A binder for Mediator complex subunit 9 from Puccinia has to cover a chemically mixed surface, where aliphatic and aromatic side chains lie among charged ones on helices and an adjoining loop. The problem is to bury the nonpolar parts without leaving the polar groups short of partners. All structures and outcomes here are computed predictions, and none has been measured at the bench.

The target sequence is: MQSAADQFLDSLEVPTPDQILIQLNESKEKLRDTESILKVLQEAMETTKQLPEGGDKEVLIKELQSNINRQKLLLERESVKLSVKEEYMKNVMKMGGNVGNSAGSQDE

The starting design, a 92-residue minibinder, is: SEISDDEYKAVKKLIIDASKLYFIIVDGKGSDKAKKEVKKRAKKIAKDIEKDKSISPEIKEILVKQFKKTAKNPAEGSERGMFVVDRILDKY

The two are predicted to dock like this:
Amino acid sequence: MQSAADQFLDSLEVPTPDQILIQLNESKEKLRDTESILKVLQEAMETTKQLPEGGDKEVLIKELQSNINRQKLLLERESVKLSVKEEYMKNVMKMGGNVGNSAGSQDE
Amino acid sequence: SEISDDEYKAVKKLIIDASKLYFIIVDGKGSDKAKKEVKKRAKKIAKDIEKDKSISPEIKEILVKQFKKTAKNPAEGSERGMFVVDRILDKY
């Protein structure tokens, strides 16, 4: 009987270059969307802070801050994953050129 | 999310360190010198993870096992280790 950690590790497959290219494009779109959402939330926070004092104001500020924090976290996570995968692809092409792409080398 | 902010920050830093192991193998063209350097770094990474109190026991077991495997097989383990950390980041 395998441990949960062994099951996790045995289930992992290294993505193919084509799968990584798809993931990169999806990540770039997600980053753009996340940046846009974050900007809208920050503008809404500034507007909310200008409201007259009252119970609703404090609740709105708390909810907006929570959402802003989530978007910042998502942005950081996706940015580092994208950067690492971009660098990985550069290195895969170096290795593939040694073995898998030697026959595909082309004249300019 | 089930992963704390401190754990997330530790794992985020780790994917950078893990990816460097693969880049060392590639830059060294799989040489014995590159493999020895990756083995040394993978052992240190595993030791540092065992000591990091911010990392939950479940995640710690996965990471320690992977980087011990990387120390035993630096070429294959350096590539796999990066994607192990990448998948763990998706939990957050």

Binder helix 1 runs along the target helix that carries Leu73, Val80, Val84 and Tyr88. Binder helix 3 meets the target's N-terminal segment, while helix 4 touches both regions and the target loop from Leu12 to Pro15. Each mutant is made from the best design so far, the incumbent, and compared with it.

Lys65→His, in binder helix 3, reduces predicted binding. The lysine hydrogen-bonds to target Ser3 and forms a salt bridge with target Asp6. Histidine instead hydrogen-bonds to that aspartate and rests against target Leu9. The contacts alone do not establish why this exchange is unfavorable.

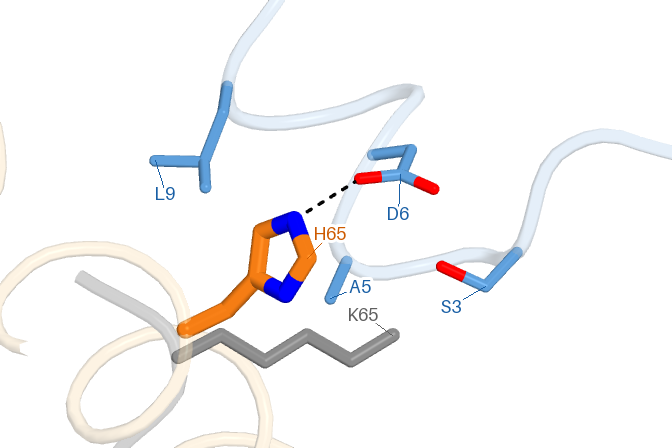
Lys65→His near target Ser3, Asp6 and Leu9, with the old side chain gray, the new one orange and target residues blue. Here and below, any dashes link polar atoms that lie close in one sampled model; the text follows the consensus of the predictions, so the two can differ.

With Tyr8→Leu and Tyr22→Phe in helix 1 and Phe83→Tyr in helix 4, the modelled interface deteriorates sharply. Binder residue 8 loses its hydrogen bond to the backbone of target Arg77, residue 22 leaves target Tyr88, and residue 83 loses target Ile20. The whole binder also shifts on the target, and no single substitution can be blamed.

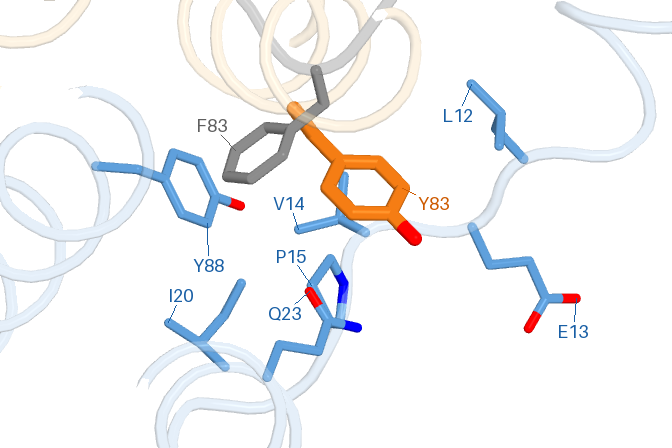
Phe83→Tyr among target Leu12, Val14, Pro15, Ile20 and Tyr88.

Gln66→Met in helix 3 lowers predicted binding. The glutamine only grazes target Leu9, whereas methionine settles against it. That looks like a reasonable hydrophobic pairing, so the contacts do not explain the loss.

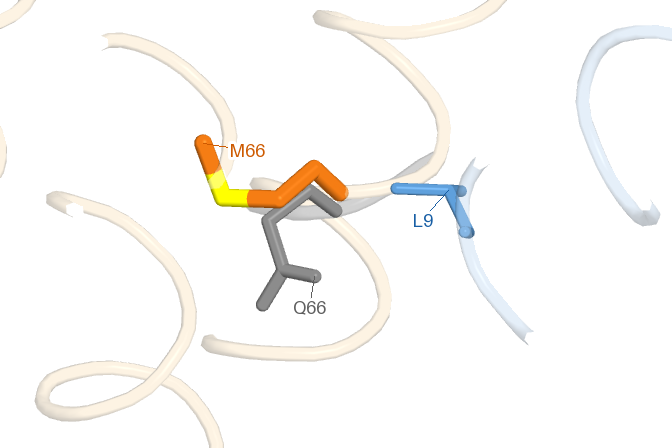
Gln66→Met beside target Leu9.

The helix 4 mutant combining Arg80→Ala, Val84→Ala and Arg87→Glu has greatly reduced predicted binding. Binder Arg80's hydrogen bonds to the backbone of target Leu9 and Leu12 disappear, as does most of the valine's packing against those leucines. The glutamate still lies against target Phe8 and Leu12 but lacks the hydrogen bond to target Ser11. Any of these losses could contribute.

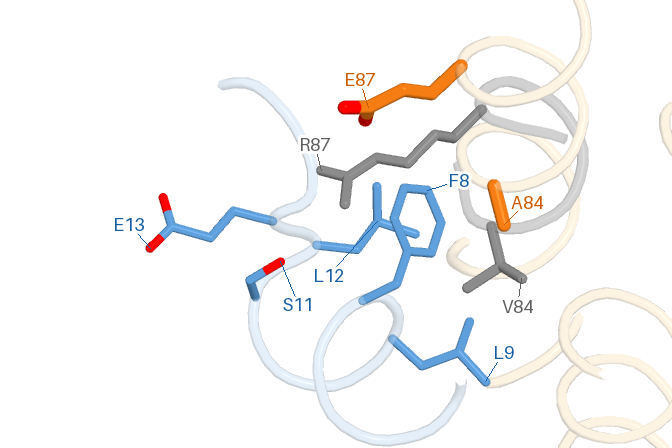
Arg87→Glu and Val84→Ala with target Phe8, Leu9, Ser11 and Leu12.

Lys69→Met in helix 3 leaves predicted binding essentially unchanged. The lysine just brushes target Leu9 and methionine finds no consistent partner, suggesting a peripheral position. The starting design remains the incumbent.

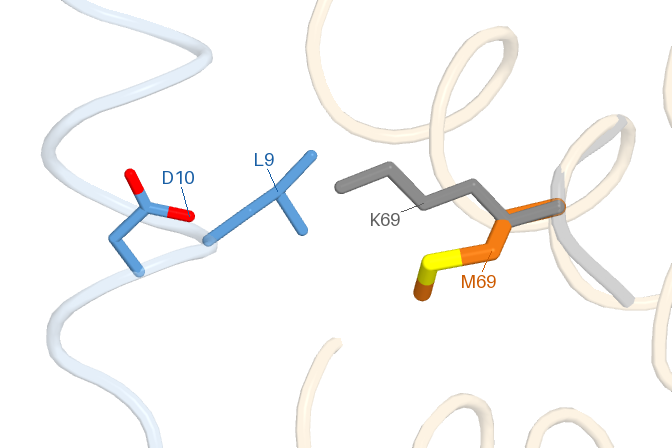
Lys69→Met near target Leu9 and Asp10.

With Lys12→Ile in helix 1, the modelled interface improves, and this mutant becomes the incumbent. A salt bridge to target Glu76 gives way to packing against target Glu76, Arg77 and Val80. Charged residues have hydrocarbon stems, and covering them may be worth more here than an ion pair. Binder Ile3 and Asp5 also engage target Arg70, although binder Ile15 loosens from target Val84, so part of the effect may be indirect.

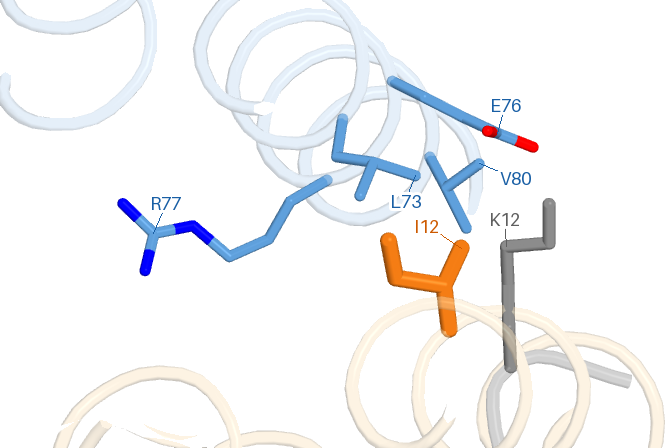
Lys12→Ile with target Leu73, Glu76, Arg77 and Val80.

Phe23→Met, farther along helix 1, makes little difference to predicted binding. Both side chains lie against target Glu87, a contact that apparently does not require an aromatic ring. Phenylalanine stays.

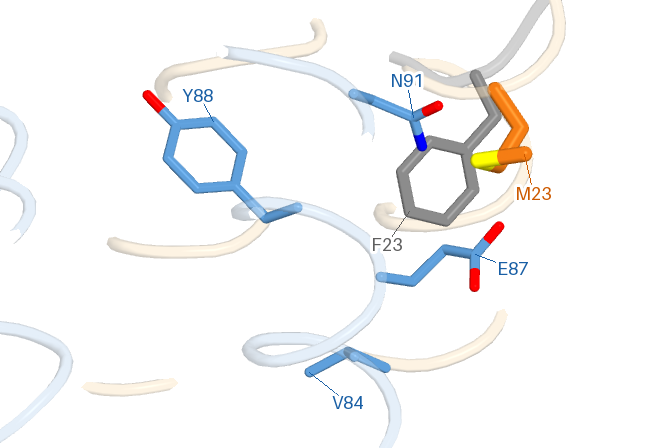
Phe23→Met near target Glu87, Tyr88 and Asn91.

After Glu61→Asp in helix 3, the modelled interface is much as before. The shorter side chain preserves both the negative charge and the contact with target Ala5, and the incumbent is retained.

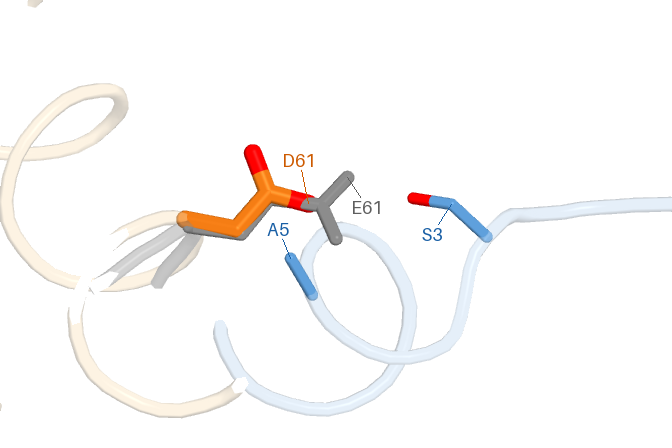
Glu61→Asp beside target Ser3 and Ala5.

Asp86→Trp in helix 4 makes the modelled interface deteriorate severely. The aspartate forms salt bridges with target Lys81 and Lys85, whereas the bulky, neutral indole merely leans on the latter. Lost charge pairing is the likely cause, though the distant contacts of binder Ile3 and Asp5 with target Arg70 also disappear.

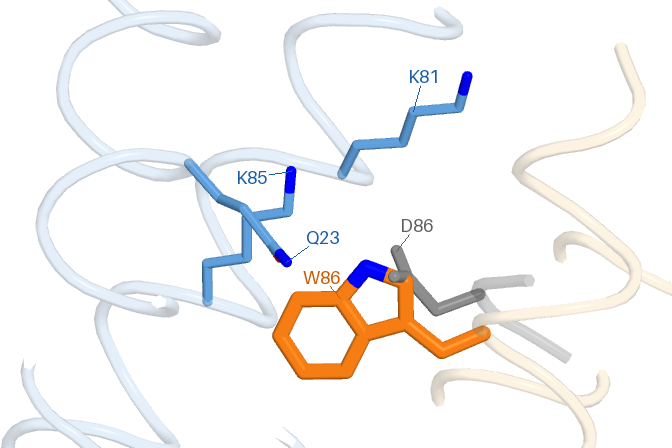
Asp86→Trp with target Gln23, Lys81 and Lys85.

For Arg80→Leu, also in helix 4, predicted binding is reduced. Leucine lies along target Leu12, Glu13 and Val14, but its side chain cannot replace the arginine's hydrogen bonds to the backbone of target Leu9 and Leu12. Carbonyls at the end of a helix often lack partners, which probably makes a donor more useful here than extra nonpolar contact.

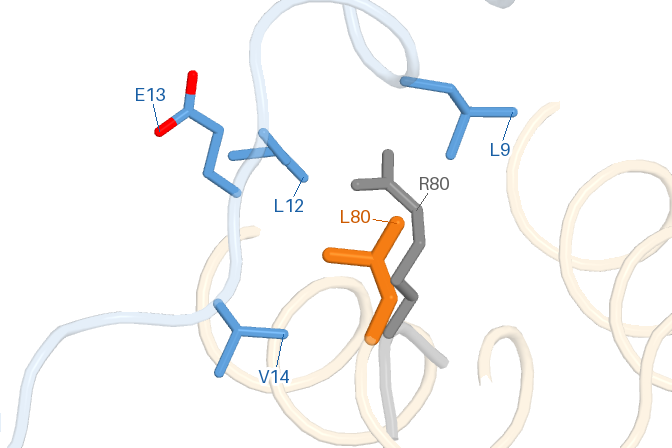
Arg80→Leu with target Leu9, Leu12, Glu13 and Val14.

Phe23→Arg in helix 1 leaves predicted binding about where it was. Packing against target Glu87 becomes a salt bridge with it, but the incumbent stands. Since phenylalanine, methionine and arginine fare alike, this position seems to have little chemical preference.

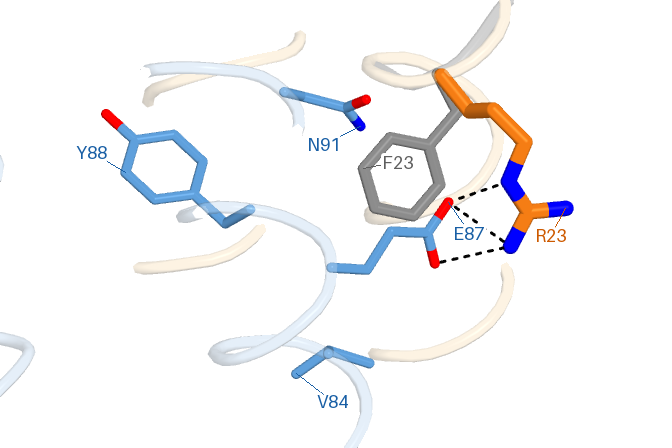
Phe23→Arg near target Glu87, Tyr88 and Asn91.

Phe83→Met in helix 4 reduces predicted binding substantially. The phenyl ring sits among target Leu12, Val14, Pro15, Ile20 and Tyr88, and methionine fails to hold the leucine and isoleucine. Hydrophobicity alone seems insufficient for this pocket, which probably needs the ring's shape. Tyrosine also lost target Ile20, although it came with other substitutions.

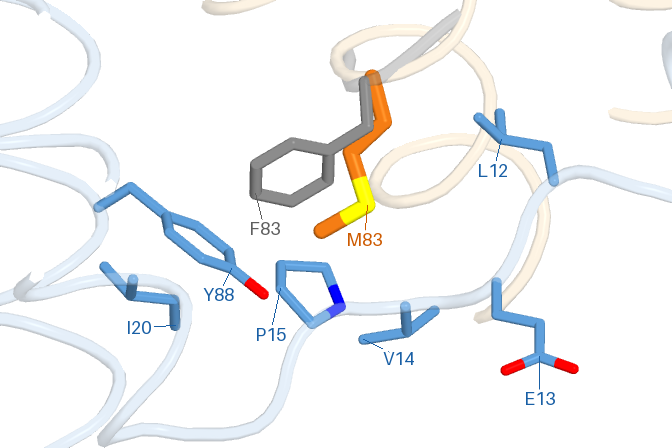
Phe83→Met among target Leu12, Val14, Pro15, Ile20 and Tyr88.

Ile15→Tyr in helix 1 improves predicted binding and is carried forward. In the incumbent, isoleucine only skims target Val80, Lys81 and Val84, while tyrosine makes firm contact with them. A side chain that extends farther than the compact, β-branched isoleucine may suit this gap between helices.

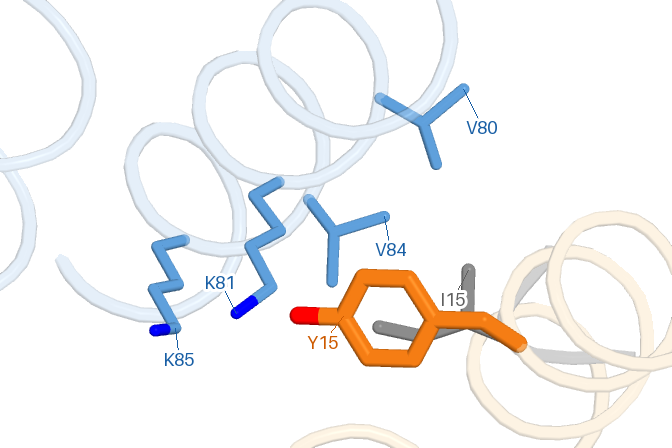
Ile15→Tyr facing target Val80, Lys81 and Val84.

When Ile3→Met in the binder's N-terminal loop is combined with Tyr8→Leu and Tyr15→Leu in helix 1, the modelled interface improves, and all three enter the incumbent. Binder Met3 keeps the backbone hydrogen bond to target Arg70, and binder Leu15 covers the same residues as the tyrosine did. Binder Leu8 gives up a hydrogen bond to target Arg77 and makes only glancing contacts. Elsewhere, binder Ile12 regains target Val80 and binder Lys91 meets target Phe8. The gain cannot be assigned to any one substitution.

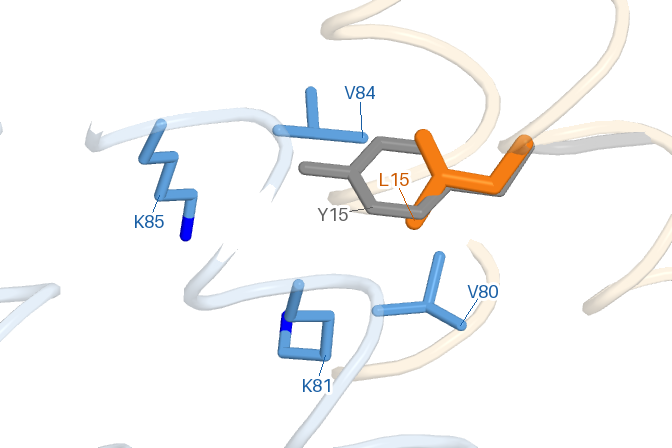
Tyr15→Leu facing target Val80, Lys81 and Val84.

Lys65→Glu in helix 3 has no appreciable effect on predicted binding. Contact with target Leu9 survives, but the bonds to target Ser3 and Asp6 are lost, and a negative charge now sits near that aspartate. The contacts do not explain why this is tolerated when histidine, in an earlier background, was not. Lysine stays.

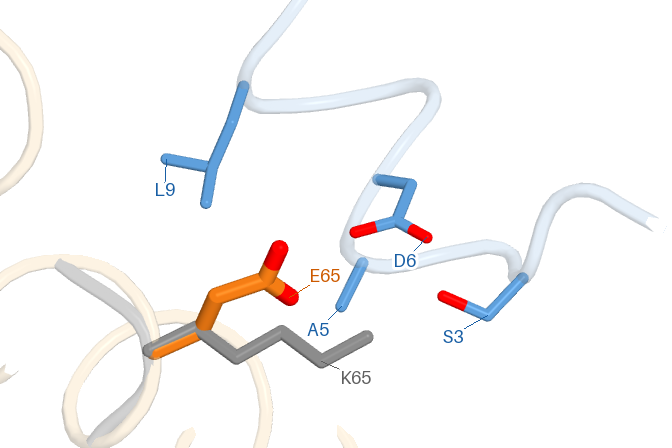
Lys65→Glu near target Ser3, Asp6 and Leu9.

Together, Lys65→Arg and Lys69→Leu in helix 3 and Ile88→Met in helix 4 leave predicted binding effectively unchanged. Arginine keeps the salt bridge to target Asp6 without the hydrogen bond to target Ser3, leucine remains at the fringe of target Leu9, and methionine takes over the contact with target Phe8. The interactions are largely preserved, and none of these substitutions is kept.

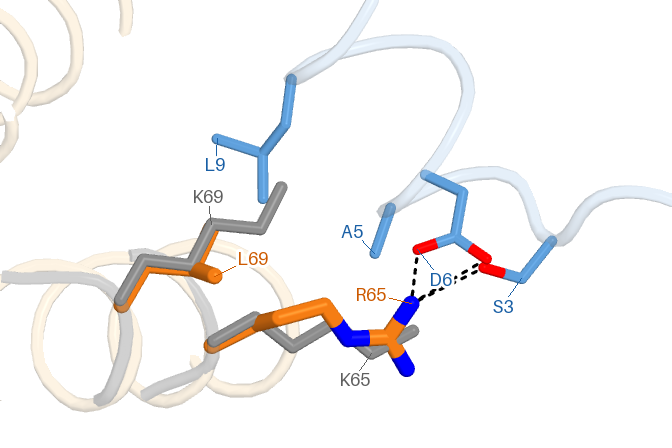
Lys65→Arg and Lys69→Leu near target Ser3, Asp6 and Leu9.

With Leu15→Gln in helix 1, predicted binding holds roughly steady, and leucine remains. Glutamine retains target Val80 but lets go of target Lys81 and Val84. Broad hydrophobic coverage from this position therefore seems dispensable, at least in this background.

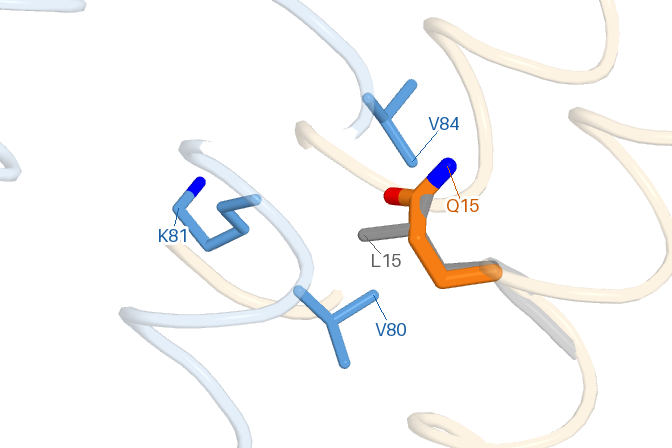
Leu15→Gln facing target Val80, Lys81 and Val84.

Lys9→Trp in helix 1 yields a modelled interface on a par with the incumbent's. Either side chain rests on target Leu73, and the large ring finds no additional partner, so it is not adopted.

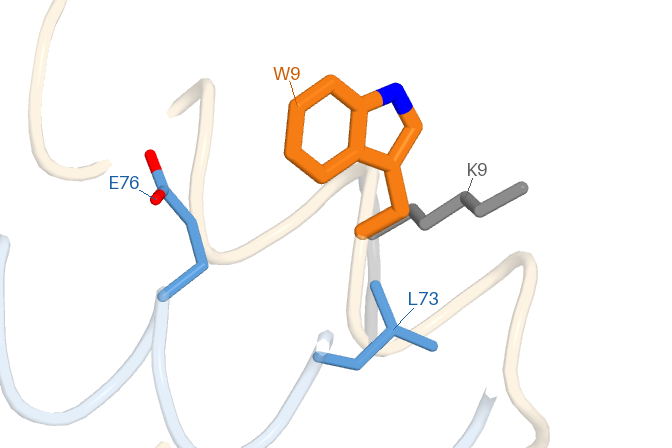
Lys9→Trp near target Leu73 and Glu76.

The best design overall carries Ile3→Met, Tyr8→Leu, Lys12→Ile and Ile15→Leu relative to the start. Its predicted binding is greatly improved, and its interface is modelled with confidence.

Its sequence is: SEMSDDELKAVIKLLIDASKLYFIIVDGKGSDKAKKEVKKRAKKIAKDIEKDKSISPEIKEILVKQFKKTAKNPAEGSERGMFVVDRILDKY

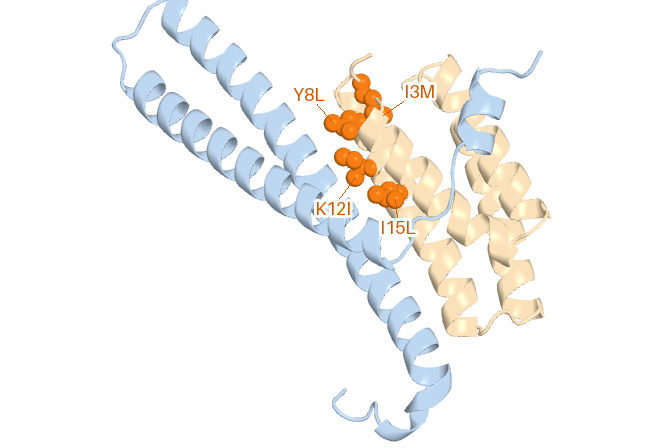
The final complex, with the target pale blue, the binder pale orange and side chains that differ from the start as orange spheres.

The predictions favor a binder anchored through helix 4. There, binder Phe83 supplies a phenyl ring for the pocket between the target's loop, Ile20 and Tyr88. Binder Asp86 offers a carboxylate to target Lys81 and Lys85, and binder Arg80 donates hydrogen bonds to the target backbone at Leu9 and Leu12. Binder Val84 and Arg87 cover the neighboring nonpolar surface and are sensible to keep, though neither was tested alone.

On binder helix 1, the predictions favor isoleucine over lysine at position 12, against target Glu76, Arg77 and Val80. At binder position 15, tyrosine outperforms isoleucine, while leucine and glutamine serve about equally in the final background. Binder positions 9, 23, 61 and 69 tolerate the replacements tried without benefiting from them. The models argue against histidine at binder position 65 and methionine at 66, and above all against giving up the ring at 83 or trading the polar anchors at 80 and 86 for hydrophobic side chains.